User: The target is an Hpt domain-containing protein from Tranquillimonas rosea.

Target sequence: MNRASSQAQFDGQVSAIRDQFLAGLPDRILEMEALCVALRRAPDRGRIDQLGMHLHKIAGIAGSLGYARLGETARRADATVSQAPAEASAAALWHEIEAQVEQCLDDMEDALDALDRSA

Starting nanobody, numbered sequentially: QVQLVESGGALVQPGGSLRLSCAASGFTVSFRAMRWYRQAPGKEREWVAGMMGFTGSTSYEDSVKGRFTISRDDARNTVYLQMNSLKPEDTAVYYCNVGRESGYWGQGTQVTVSS

The two are predicted to dock like this:
């Protein structure tokens, strides 16, 4: 058989992976927002590490699904958290990643907005 | 056009209960992260609770956990905030939001908890 049949199967698999990623975004957004609220009140390393886990997962897939800025921003923030020395100040770490985390949240929300407009 | 209209704010005594409503139009609430924020006089607006998606997962700011419940009625495209065991520190204008800071906000509804 031909390239068109193989391409349709591949496109179906990528579409399913993207749908699953997007279906999980709302929960991810809410969890990350709750962490940001807590960190603004009192930075602590445990919650920064929880954000790091979200950022790591976003960085691992978002670019390949066509969300290039989301993936790159998440990768940079993930690197900052994962490379931080054990004794690094939680307040300094939070200050360093806060804008990047906020950008990721906005980009994830924009992805959901785009789904609403495609109807 | 997206619109959010909050209602249900009132003056209540400490320990009382109140239910706020956020009627939405221009989008479907069950497909988005819906949020309640509040702003006390002289303070920054703060996130209170979020409800999300088809699953209805919820998340709460620490000081309201166990006292506030966010919910929705998909047929009415409306989000609610049930507030129990109210304290004077809950006094604020309450806002409904979709799309985060640059998204859409309602005009707010005043909640006052006072003896």

Structures and outcomes here all come from computer prediction, and none is an experimental measurement.

The nanobody's R100, in CDR3, forms salt bridges with target E33, E102 and D106 and rests against L105 and E109. What does R100N do?

Advisor: Predicted affinity decreases sharply, and the mutant cannot be placed reliably on the target. Asparagine is short and neutral, so it probably cannot replace arginine's reach and charge in this acidic patch.

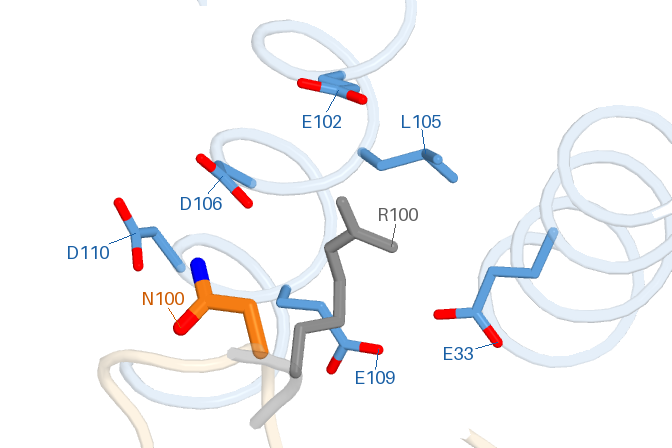
R100N beside target E33, E102 and D106, with the old side chain gray, the new one orange and target residues blue. Each close-up shows one of several predicted models, with close polar atoms joined by dashes; a bond that most other predictions lack is treated as absent in the text.

User: T55 in CDR2 grazes target D27, and the backbone of G99 in CDR3 hydrogen-bonds to target E109. What about T55A+G99V?

Advisor: This mutant is expected to be a much weaker binder, and its position is uncertain. Valine may restrict a backbone that needs glycine's flexibility, but the two mutations cannot be judged separately.

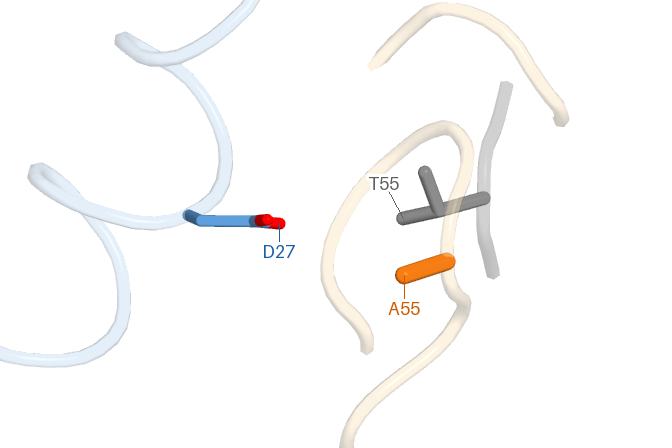
T55A near target D27.

User: G53 in CDR2 lies at the edge of target P26. How does G53A fare?

Advisor: Predicted affinity is essentially unchanged, so the parent stays. A53 settles against P26 and its backbone hydrogen-bonds to target D27, while the nanobody's M52 trades target P26 for E31. The gains and the loss may cancel.

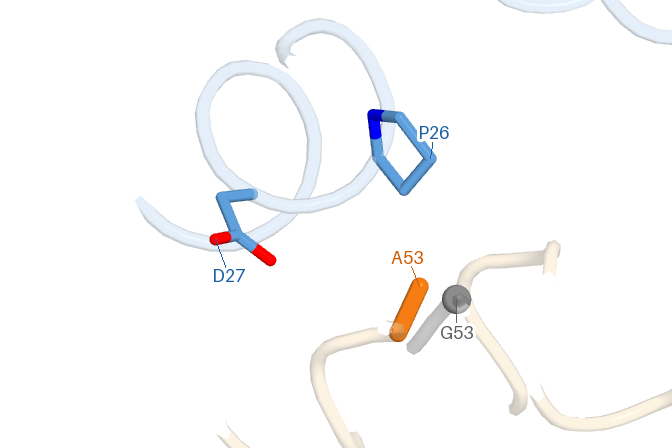
G53A with target P26 and D27.

User: R35 in CDR1 lies against target E33 and forms salt bridges with it and E109. What happens with R35N?

Advisor: The predicted effect is strongly negative, with no dependable binding arrangement. These glutamates probably need a long, positively charged partner.

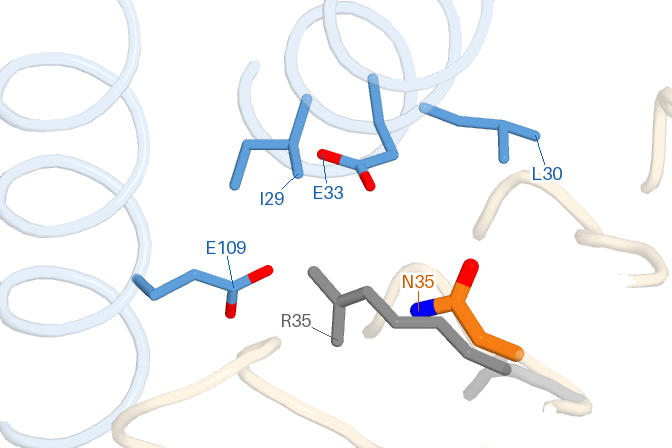
R35N with target E33 and E109.

User: S57 in CDR2 hydrogen-bonds to target D27, and R100 reaches target E33, E102 and D106. What of S57A+R100F?

Advisor: The pair is computed to be highly unfavorable, and no trustworthy complex emerges. Losing arginine's charge could suffice, as R100N suggests, so the value of the serine hydroxyl remains unclear.

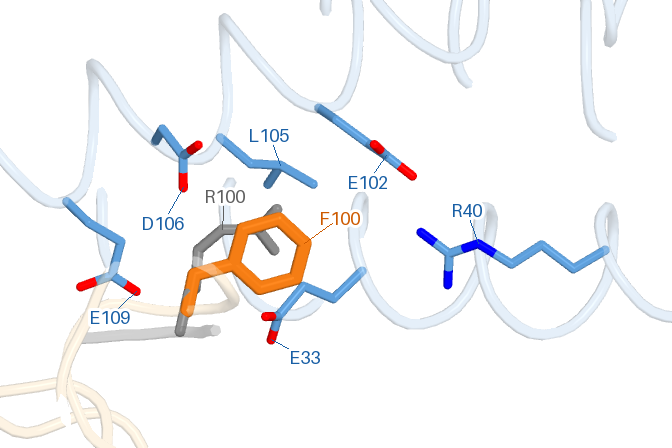
R100F among target E33, E102, L105 and D106.

User: F31 in CDR1 only brushes target D116. And F31K?

Advisor: Predicted affinity increases, and this mutant becomes the parent. K31 makes only faint contact with target P26, so the contacts do not explain the gain. Added positive charge may suit the acidic surface.

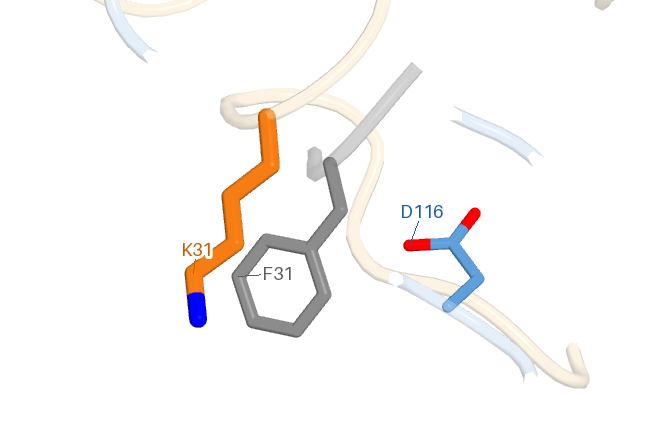
F31K near target D116.

User: R35 pairs with target E33 and E109, while F54 in CDR2 skims target D27. What does R35I+F54I give?

Advisor: It is expected to be a far weaker binder than the new parent, and its placement is unreliable. Isoleucine, like asparagine, cannot form R35's salt bridges, which is a likely cause, though F54I may contribute.

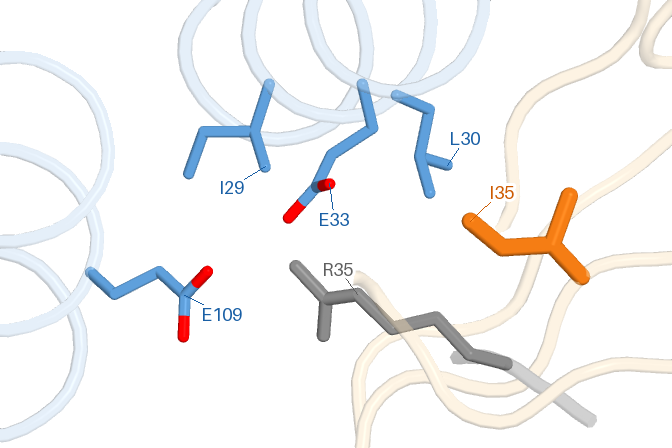
R35I with target E33 and E109.

User: R32 in CDR1 forms salt bridges with target E109, D113 and D116 and leans on L112. R100 still engages target E33, E102 and D106. How about R32N+R100T?

Advisor: The predicted effect is negative, and the nanobody docks differently. N32 hydrogen-bonds to target S64 and the backbone of G60. T100 meets target L65 and makes a backbone-to-backbone hydrogen bond with S64. Removing both charges plausibly loosens the hold on the original site.

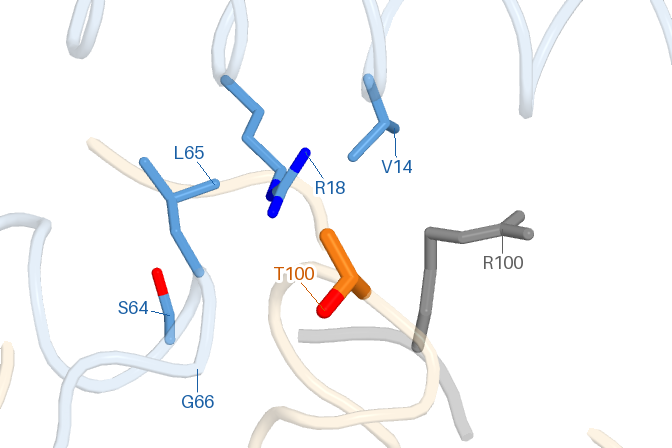
R100T near target S64 and L65, with the old binder overlaid on the new pose.

User: M52 in CDR2 sits against target D27, L30 and E31. What does M52I change?

Advisor: The computed effect is about neutral, and the parent is kept. I52 contacts target P26, D27 and L30, suggesting that another hydrophobic side chain can cover this patch.

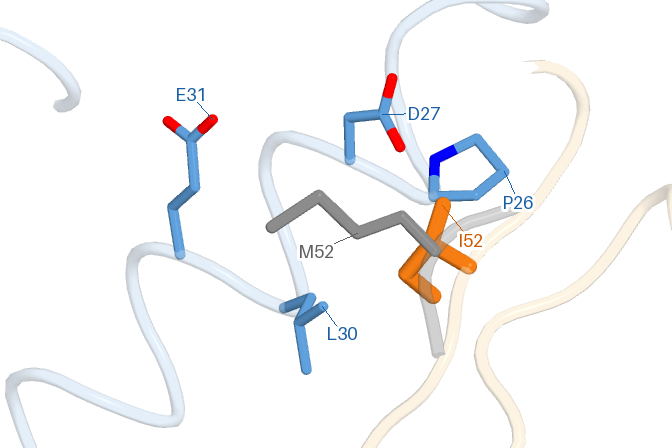
M52I with target P26, D27, L30 and E31.

User: In CDR2, G50 lightly contacts target L30, and G53 lightly contacts target P26 and D27. What about G50F+G53E?

Advisor: Predicted affinity decreases steeply, with no clear placement. Phenylalanine may crowd L30, and glutamate may repel D27. Either could be responsible.

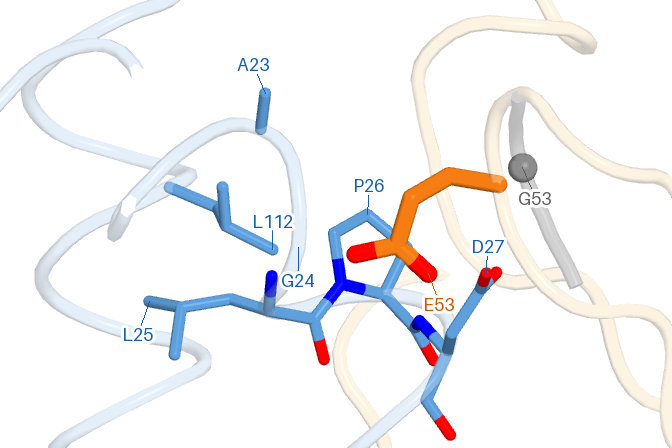
G53E near target P26 and D27, with the mutant overlaid on the parent's pose.

User: A33 in CDR1 rests on target P26, and E101 in CDR3 has no consistent target contact. What is the outcome of A33G+E101S?

Advisor: This mutant is expected to be a much stronger binder and becomes the parent. G33 just reaches target E109, and S101 just reaches target D106. The nanobody's W47 gains contact with target E33, and S57 hydrogen-bonds to target D27. However, its R32 loses target E109, L112 and D116, and its R38 approaches the like-charged target R41.

Glycine may allow a better fit, and serine may relieve repulsion from the acidic surface, but neither mutation is tested alone.

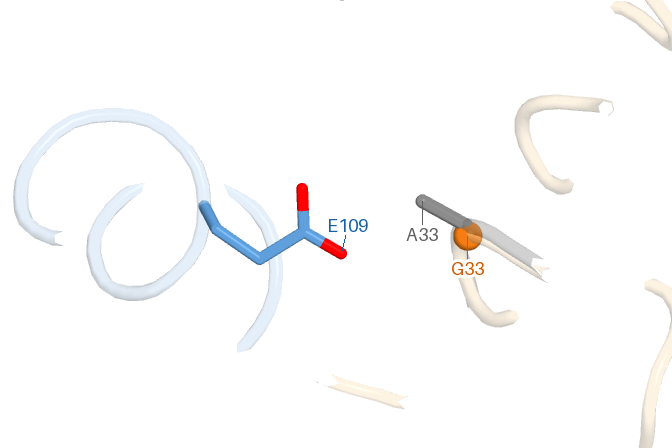
A33G near target E109, with the old binder overlaid on the new pose.

User: G50 grazes target L30, and S59 in CDR2 lies against the same leucine. What about G50L+S59N?

Advisor: The combination is computed to be very unfavorable. Both new residues contact L30, and L50 also meets target E33. The nanobody's M52 gains target I29 and its E61 presses closer to target R41, but its W47 loses contact with target E33 and A34. Bulk at position 50 may displace the tryptophan, although S59N could also matter.

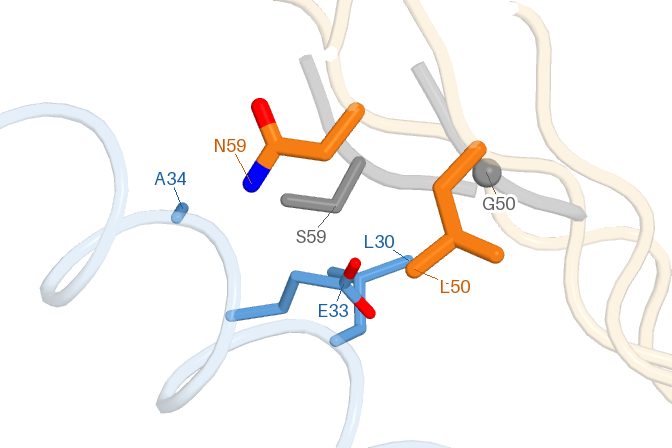
G50L+S59N with target L30, E33 and A34.

User: K31 now has no lasting target contact, while R100 keeps its salt bridges to target E33, E102 and D106. How does K31Q+R100W do?

Advisor: A large decrease in affinity is predicted, and the complex is poorly defined. Both mutations remove positive charge. Given R100N, the loss of arginine is the likelier cause, since tryptophan offers size without salt bridges.

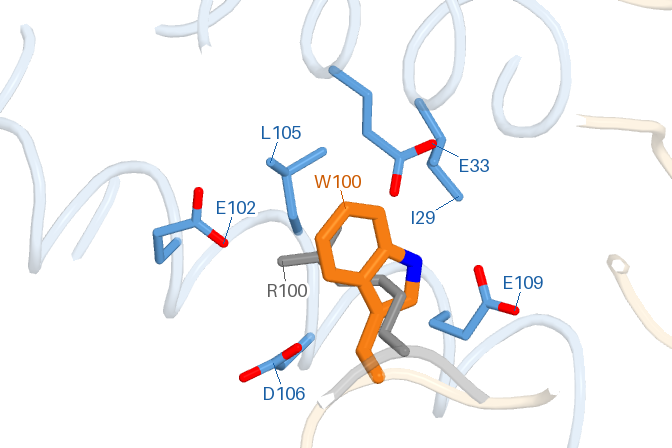
R100W near target E33, E102 and D106, with the mutant overlaid on the parent's pose.

User: F54 makes no regular target contact here, and G99 only brushes target E109. What does F54P+G99N do?

Advisor: The predicted effect is negative by a wide margin. P54 stays clear of the target, while N99 meets target E109 and hydrogen-bonds to D113. The nanobody's R32 loses its close fit against D113. Proline or the loss of glycine might strain the loops, but the contacts leave the size of the drop unexplained.

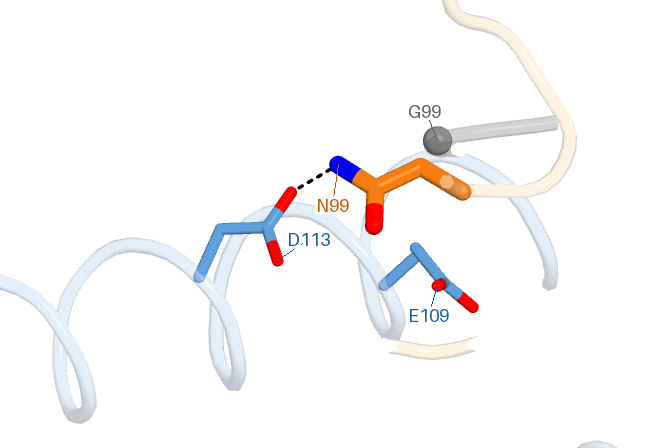
G99N with target E109 and D113.

User: R32 lies against target D113 and forms a salt bridge with it, and T55 skims target P26. What about R32K+T55R?

Advisor: The pair is computed to be favorable and is carried forward as the parent. K32 keeps the D113 salt bridge, R55 has no stable target contact, and the nanobody's M52 gains target I29 and L112. Better hydrophobic contact or extra positive charge may help, but the credit cannot be divided.

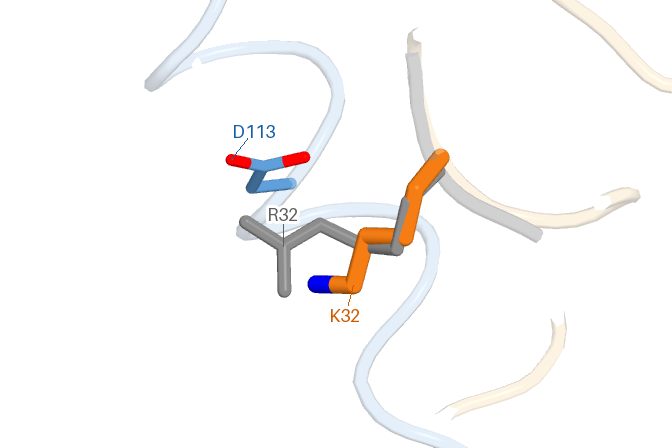
R32K with target D113.

User: G33 sits at the margin of target E109. What does G33K do?

Advisor: Predicted affinity decreases greatly, and no reliable arrangement is found. Despite the nearby glutamate, lysine probably lacks room where glycine and alanine fit.

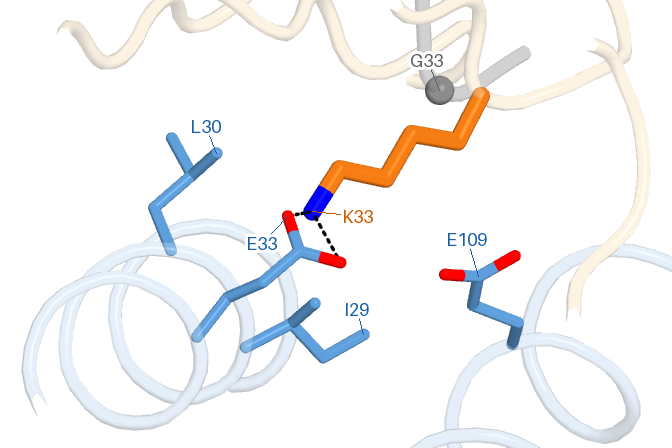
G33K near target I29, L30, E33 and E109.

User: Which design is best overall?

Advisor: The one carrying F31K+R32K+A33G+T55R+E101S. It is expected to be a much stronger binder than the starting nanobody, and its interface is predicted with confidence.

Final sequence: QVQLVESGGALVQPGGSLRLSCAASGFTVSKKGMRWYRQAPGKEREWVAGMMGFRGSTSYEDSVKGRFTISRDDARNTVYLQMNSLKPEDTAVYYCNVGRSSGYWGQGTQVTVSS

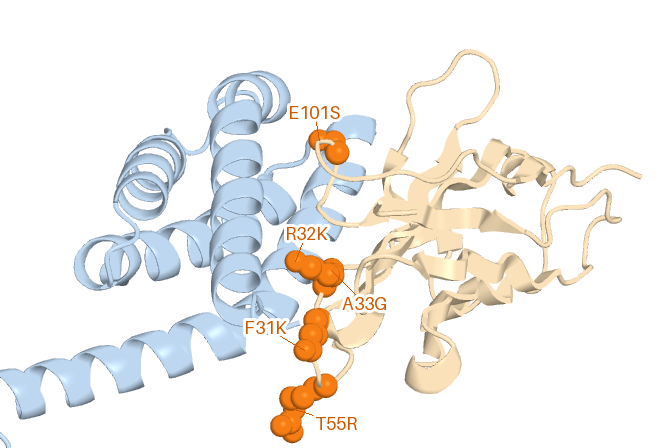
The final complex, with the target pale blue, the binder pale orange and side chains that differ from the start as orange spheres.

User: What does this target want from a binder?

Advisor: The predictions favor long, positive side chains facing its acidic helices. The nanobody's R35 pairs with target E33 and E109, and its R100 with target E33, E102 and D106. Lysine at binder position 32 suffices for target D113.

Hydrophobic contact comes from the nanobody's M52, against target P26, I29, L30 and L112, and its W47, against target E33, A34 and V37. Isoleucine also serves at 52. The binder's small, polar S57 and S59 hydrogen-bond to target D27 and the L30 backbone. Its acidic E46 and E61 pair with target R41, and its D62 with target R47, though these are never varied.

The predictions argue against uncharged residues at binder positions 35 and 100 and a long side chain at 33. Less certainly, since the evidence comes from paired mutations, they favor keeping glycine at 50 and 99 and avoiding acidic residues at 53 and 101.